Designing an antibody Fv against a Nocardia DUF6968 family protein

The binder covers a protruding loop and a neighboring strand of the target, a DUF6968 family protein from Nocardia. This surface mixes charged side chains with small hydrophobic patches. All structures here are computed, as is every verdict on whether a mutation helps, harms or leaves binding alone.

Target sequence: MNAREFGPPLGTRTVATASGSVDVTIGRPRQDSARPRIYLCPYRIGDRADAYAEGIDQVHALMSAIHSVSAILKIPRDWPGN

Starting design: VH: EVKLEESGGGLVQAGGSMKLSCVASGFTFSDYFFNWVRQSPEKGLEWVAEILRKRLGYATHYAESVKGRFSISRDDSRSTVYLQMNNLRAEDTGIYYCTREPADTLEGMDYWGQGTSVTVSS VL: DIVLTQSPASLAVSPGQRATISCRPSESVSVEENNFLNWFQQKPGQPPKLLIYAASNLQSGVPARFTGSGSGTDFSLNIHPMEEDDIAMYFCQQDVEDPLTFGGGTKLEIK

The two are predicted to dock like this:
């Protein structure tokens, strides 16, 4: 019971970090088939395994994914605007 | 051994306030969502409120009948769930159960406490 | 809100026989292959106890004589063979969407 297929991306950006550049891909948020009141937003950082952020709707899941990438890469809180 | 122990119920006048507590043990508290469900002879089982886990921002949802009057919260460091009830009405009378839901599986409300009785007098 | 209509309200069954309880949601409780309809048992003076989740999955520790089935808007709980220990109230409950809702209950007795 895994509705974690990445699917078509929303977008990709190359991000500069202290240790070099890395590609970040954000996927489309979608309803979790196992918990239909929960939404998942896939994201990929460089060559790391795909990961998912959770939210109570599509917008929340997307923002959670963006915040997770920002936290993992230690970049400004207003990313991706920067 | 999984335990959920509710407390804080009793007799209260309409318009009053009351705070219920639910102390959890025997499982990893942070892996669960929590609900309050009440039961009365007139209305049967009625879901009241839910609170999700930390990575979902501790998001809360309420039954329409209690929205704006009740507030669910959780303190993961104390393994405790709370229900603050304000502006109580006679129709809020019932047995209040604390329930857990696994955050990562389909199982739903897989464990219920023994309940605490709330009586709202006019 | 999804209204769950249980039938019958009361049922008496002889030991060893089959008891069948119906639950009909006002809207589908299915998402993809999953049916978000649960069954609970409640004995006097006790909280509800989860029996069946996602329509047909037996909760750990529940006897195999309990069987759940159905999809969409038509579900049933079957108890066979009926035992004296099964005297209780039975409730269905949906968790496909907020607000979470329960059926009105079915009282099961020994005939």
């Amino acid at each position: 019971m895994n509705a974690r297929e990445f699917g078509p991306p929303l977008g990709t950006r190359t991000v500069a970090t202290a240790s070099g550049s890395v590609d970040v891909t954000i996927g489309r948020p979608r309803q979790d088939s196992a918990r239909p009141r929960i939404y998942l937003c896939p994201y990929r950082i460089g060559d790391r395994a795909d990961a998912y952020a959770e939210g109570i709707d599509q917008v929340h899941a997307l923002m959670s994914a963006i915040h997770s990438v920002s936290a993992i890469l230690k970049i400004p809180r207003d990313w991706p605007g920067n | 051994e999984v335990k959920l122990e509710e407390s804080g119920g009793g007799l209260v006048q309409a318009g009053g306030s009351m705070k219920l507590s639910c102390v959890a043990s025997g499982f990893t508290f942070s892996d669960y969502f929590f609900n309050w469900v009440r039961q009365s002879p007139e209305k049967g089982l009625e879901w009241v409120a839910e609170i999700l886990r930390k990575r979902l921002g501790y998001a809360t949802h309420y039954a329409e009948s209690v929205k704006g009057r009740f507030s669910i919260s959780r303190d993961d460091s104390r393994s405790t769930v709370y229900l603050q009830m304000n502006n109580l009405r006679a129709e809020d009378t019932g047995i209040y159960y604390c329930t857990r839901e696994p955050a990562d599986t389909l199982e739903g409300m897989d464990y219920w406490g023994q309940g605490t009785s709330v009586t709202v007098s006019s | 809100d999804i209204v769950l209509t249980q039938s019958p309200a009361s049922l008496a069954v002889s030991p060893g026989q089959r008891a069948t309880i119906s639950c009909r949601p006002s809207e589908s409780v299915s998402v993809e292959e999953n049916n978000f309809l649960n069954w609970f048992q409640q004995k006097p003076g006790q909280p509800p106890k989860l029996l069946i989740y996602a329509a047909s999955n037996l909760q750990s520790g529940v006897p195999a004589r309990f069987t759940g089935s159905g999809s969409g808007t038509d579900f049933s709980l079957n108890i066979h063979p009926m035992e004296e220990d099964d005297i209780a109230m039975y409730f269905c409950q949906q968790d496909v969407e907020d607000p979470l809702t329960f059926g009105g209950g079915t009282k099961l007795e020994i005939k």

Binder residues are marked VH or VL and numbered sequentially along each chain; unmarked residues are the target's. Initially, VL meets the loop at Ser33, Ala34 and Pro36, both chains surround Arg37, and VH covers Ile38 and the strand at Glu54. Each candidate is compared with the baseline, the best design so far.

VL Phe36Leu + VL Asp98Glu ranks about level with the starting design. The leucine in CDR-L1 still rests against Ala34 and Pro36, and the glutamate in CDR-L3 keeps the salt bridge to Arg37. VL Asp95 also pairs with that arginine, while VL Val96 leaves Pro36. The baseline is unchanged.

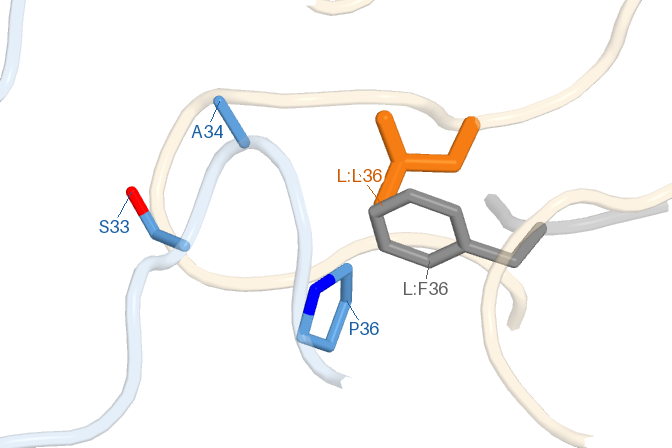
VL Phe36Leu beside Ser33, Ala34 and Pro36, with the old side chain gray, the new one orange and target residues blue. The close-ups each come from a single predicted structure, whose polar contacts are dashed; the text goes by what most predictions agree on, which may be fewer bonds.

VH Glu50Pro + VH Arg53Ile + VH Arg55Phe + VL Leu100Ile is computed to be unfavorable. The three CDR-H2 mutations remove salt bridges to Arg37 and Glu54, and the fourth alters a leucine lying against Arg37. Lost charge pairing is a plausible cause, but the variant cannot be placed reliably.

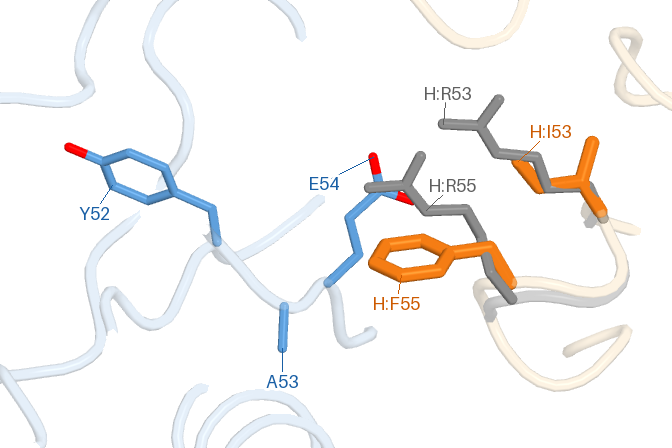
VH Arg55Phe and VH Arg53Ile near Tyr52, Ala53 and Glu54, with the variant laid onto the earlier design's pose.

For VH Asp104Thr, the predicted effect is negative. This CDR-H3 aspartate sits near the like-charged Glu54, so removing its charge might seem helpful. The variant's binding mode is uncertain, and contacts do not explain the result.

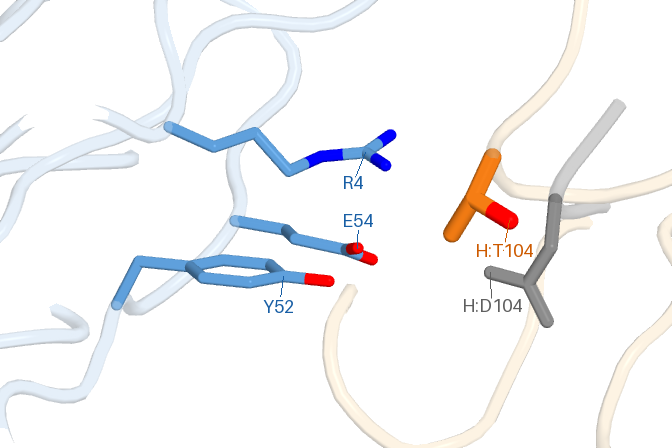
VH Asp104Thr with Arg4, Tyr52 and Glu54.

VL Phe36Leu alone leaves predicted binding essentially unchanged and is not kept. The smaller side chain holds Pro36 but loses Ala34. Elsewhere, VL Val96 and VH Leu56 lose some packing while VL Asp95 gains a salt bridge to Arg37, so the changes may offset one another.

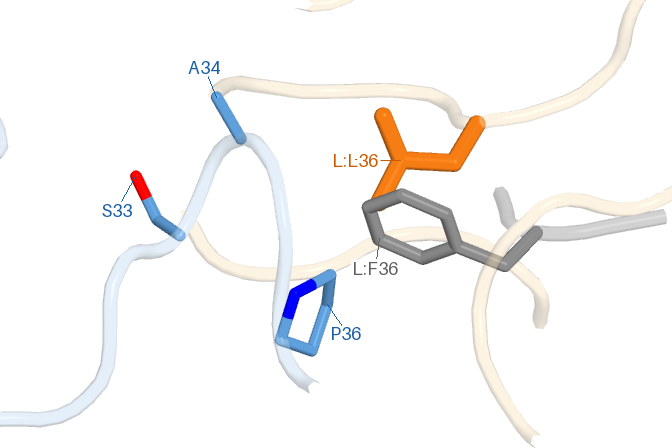
VL Phe36Leu next to Ser33, Ala34 and Pro36.

VH Leu106Phe + VL Phe36Tyr + VL Val96Ala + VL Leu100Arg is predicted to destabilize the complex. The original residues form hydrophobic contacts along Ala34, Pro36 and Arg37. An arginine facing Arg37 could be repelled, though without a dependable model no single mutation can be blamed.

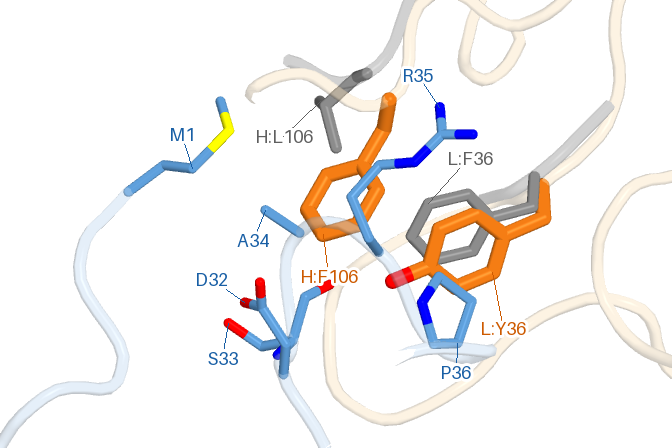
VL Phe36Tyr and VH Leu106Phe near Met1 and the loop from Asp32 to Pro36, with the variant laid onto the earlier design's pose.

VH Arg55Gly + VH Asp104Asn ranks worse. Glycine gives up the arginine's salt bridge and packing with Glu54, while asparagine neutralizes the acid near that same glutamate. How this variant sits on the target is unresolved.

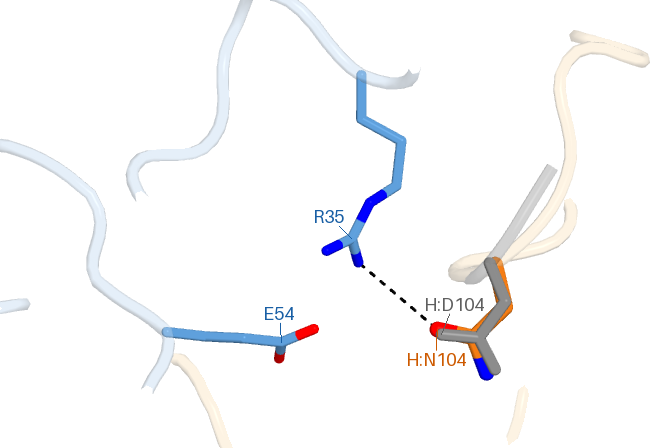
VH Asp104Asn with Arg35 and Glu54.

VL Val31Phe is predicted to strengthen binding and becomes the baseline. The CDR-L1 valine touches only Pro36, whereas phenylalanine also reaches Gln31 and Ser33. The gain probably comes from a broad ring covering more of the loop, with proline a natural partner for an aromatic face.

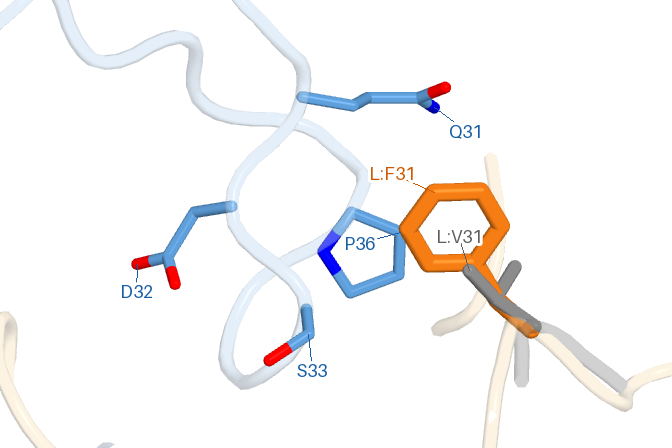
VL Val31Phe against Gln31, Asp32, Ser33 and Pro36.

With VH Phe33Tyr + VH Asp104Glu + VL Phe31Val + VL Glu97Gln, the predicted effect is strongly negative. The set removes the newly gained ring, adds a hydroxyl to the CDR-H1 residue covering Ile38, lengthens the acid near Glu54 and neutralizes one at the fringe of Arg37. The reversion likely contributes, but no trustworthy pose emerges.

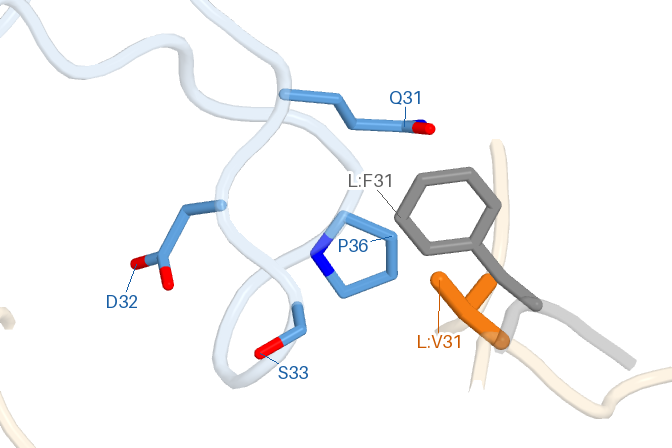
VL Phe31Val beside Gln31, Asp32, Ser33 and Pro36.

VH Glu50Gln is predicted to weaken binding. The salt bridge to Arg37 becomes a hydrogen bond, and VH Leu56 slips off Ile38. Since glutamine is nearly the same shape as glutamate, the charge itself appears to matter.

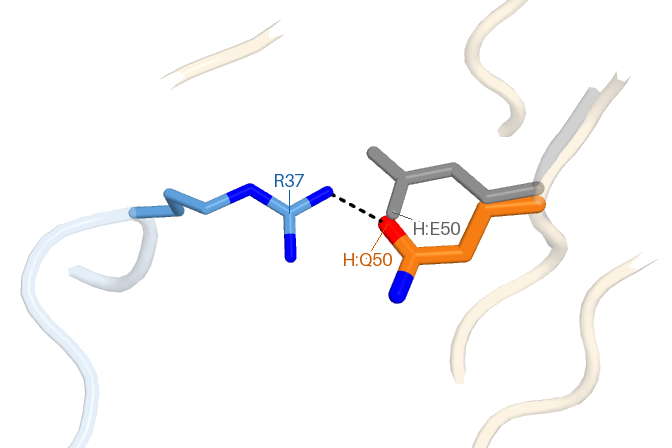
VH Glu50Gln facing Arg37.

VH Arg55Val + VH Asp104Glu + VH Leu106Val + VL Val96Leu ranks below the baseline. VH Val106 and VL Leu96 preserve contact with Ala34 and Pro36, respectively, and VH Glu104 reaches Arg4 for a salt bridge while staying near Glu54. VH Val55, however, only grazes Glu54, and losing that charge pair may outweigh the new one.

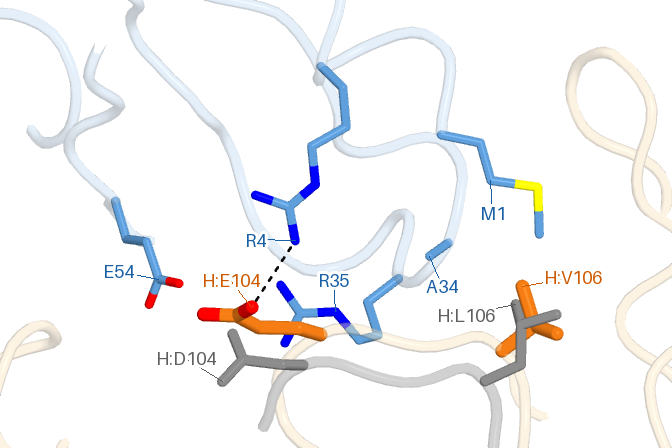
VH Asp104Glu and VH Leu106Val among Met1, Arg4, Ala34, Arg35 and Glu54.

VH Leu106Ala + VL Asp98Asn is computed to be favorable, and both mutations are carried forward. Alanine in CDR-H3 keeps little of the leucine's contact with Ala34, and asparagine gives up the salt bridge to Arg37. These diminished contacts do not account for the gain.

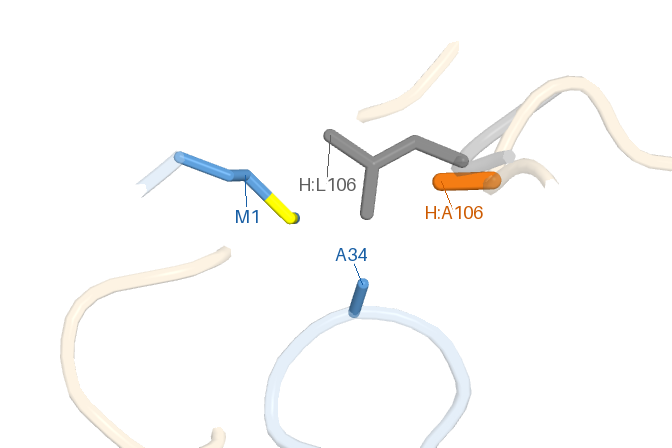
VH Leu106Ala near Met1 and Ala34.

VH Arg53Tyr is predicted to stabilize the complex and joins the baseline. The arginine pairs with Glu54 but also lies close to the positive Arg35. Tyrosine lies against Glu54 and hydrogen-bonds to it, and VH Asp104 no longer sits close to that glutamate. Keeping a polar contact while easing both repulsions may explain the benefit.

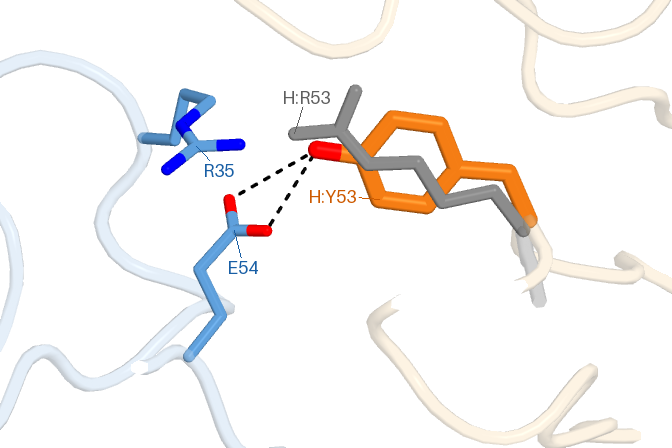
VH Arg53Tyr with Arg35 and Glu54.

VL Glu97Gln is computed to be roughly neutral, so the baseline stays. Both side chains merely brush Arg37, which suggests that charge matters little at this edge of CDR-L3.

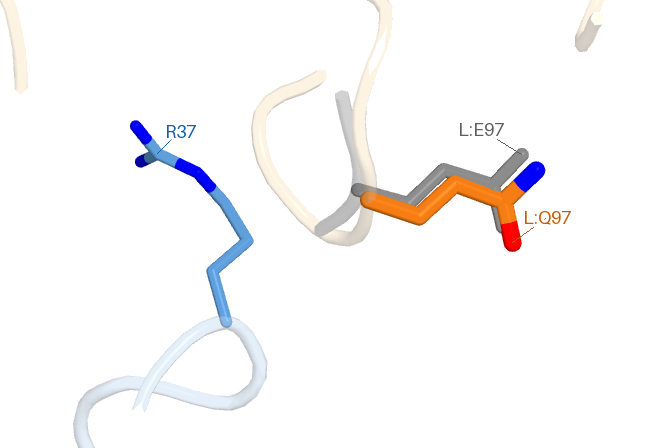
VL Glu97Gln near Arg37.

VH Leu56Ile + VH Thr105Ser + VL Glu97Gln + VL Asn98Tyr ranks better, and all four enter the baseline. Isoleucine covers Ile38, Glu54 and Gly55 as leucine does, while VH Ser105 and VL Gln97 remain peripheral. The baseline model has VL Asn98 hydrogen-bonded to Arg37; tyrosine keeps such a bond and adds packing, as suits a ring beside an arginine. VH Arg55 also gains a hydrogen bond to the Tyr52 backbone. Either addition could help, but neither is isolated.

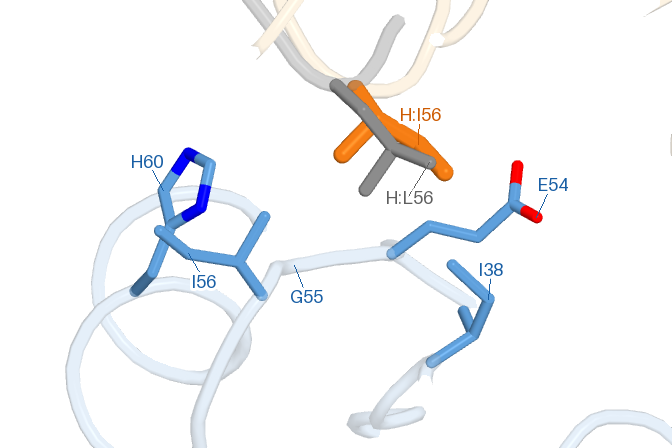
VH Leu56Ile among Ile38, Glu54, Gly55, Ile56 and His60.

The predicted effect of VL Val96Trp is negative. Tryptophan contacts Pro36 as valine does, but VL Phe31 loses its hold on that proline. The bulky ring probably competes for the same space.

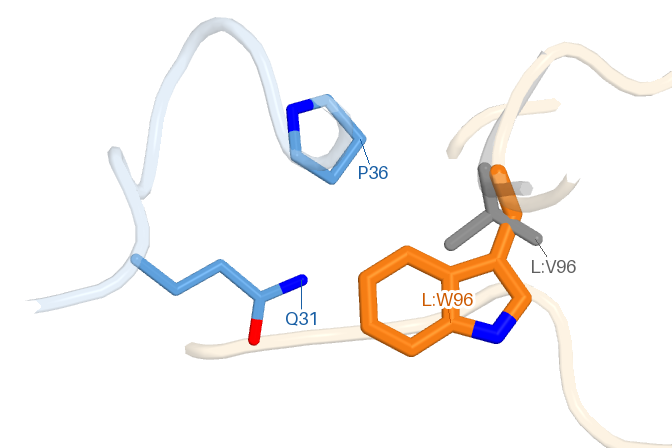
VL Val96Trp beside Gln31 and Pro36.

VH Phe33Tyr + VH Ile56Leu + VH Ser105Asp + VL Tyr98Asn is computed to be unfavorable. VH Tyr33 has little contact with Ile38, VL Asn98 only skims Arg37, and VH Asp105 forms no salt bridge with nearby Arg35. VH Leu56 keeps its partners and VH Ala59 gains contact with Ile56, but the bond from VH Arg55 to Tyr52 disappears. These losses plausibly add up.

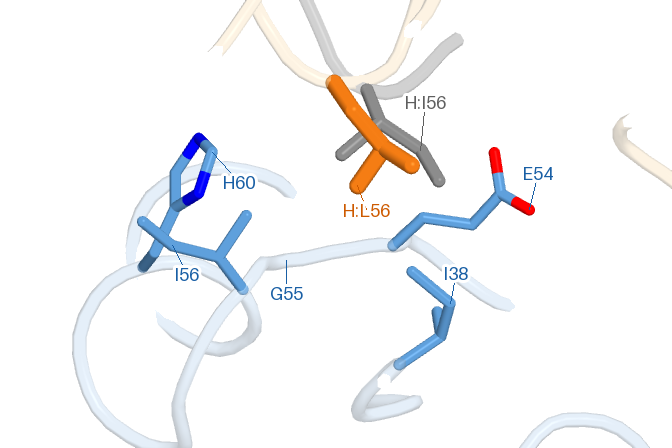
VH Ile56Leu with Ile38, Glu54, Gly55, Ile56 and His60.

The best design overall carries VH Arg53Tyr + VH Leu56Ile + VH Thr105Ser + VH Leu106Ala + VL Val31Phe + VL Glu97Gln + VL Asp98Tyr. It ranks far better than the start, with a confidently modelled interface.

Final design: VH: EVKLEESGGGLVQAGGSMKLSCVASGFTFSDYFFNWVRQSPEKGLEWVAEILYKRIGYATHYAESVKGRFSISRDDSRSTVYLQMNNLRAEDTGIYYCTREPADSAEGMDYWGQGTSVTVSS VL: DIVLTQSPASLAVSPGQRATISCRPSESVSFEENNFLNWFQQKPGQPPKLLIYAASNLQSGVPARFTGSGSGTDFSLNIHPMEEDDIAMYFCQQDVQYPLTFGGGTKLEIK

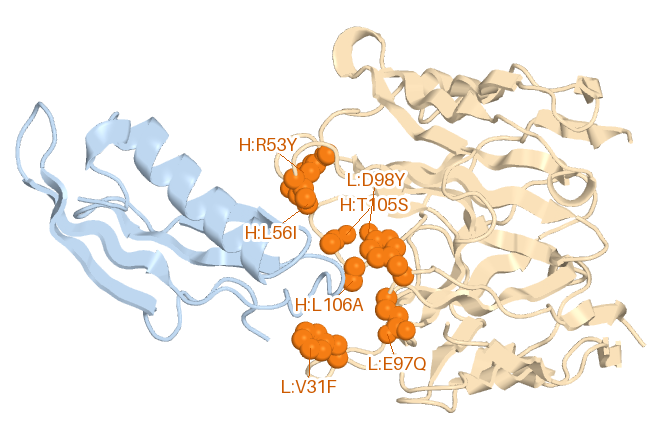
The whole final complex, with the target pale blue, the binder pale orange and side chains that differ from the start as orange spheres.

The predictions favor a binder that surrounds Arg37 with acids at VH 50 and 101, a tyrosine at VL 98 and a leucine at VL 100. At Glu54 they favor tyrosine at VH 53 alongside arginine at VH 55. Pro36 is best covered by phenylalanine at VL 31, with a compact valine at VL 96 and phenylalanine or leucine at VL 36, while hydrophobic side chains at VH 33 and 56 cover Ile38. Single mutations give the firmest support for the rings at VL 31 and VH 53 and the charge at VH 50.

The predictions argue against neutralizing VH Glu50 or crowding Pro36 with tryptophan at VL 96. Every candidate replacing VH Phe33, VH Arg55 or VH Asp104 also ranks worse, although only VH Asp104Thr is tested alone. That aspartate is worth keeping even though its contacts do not show why.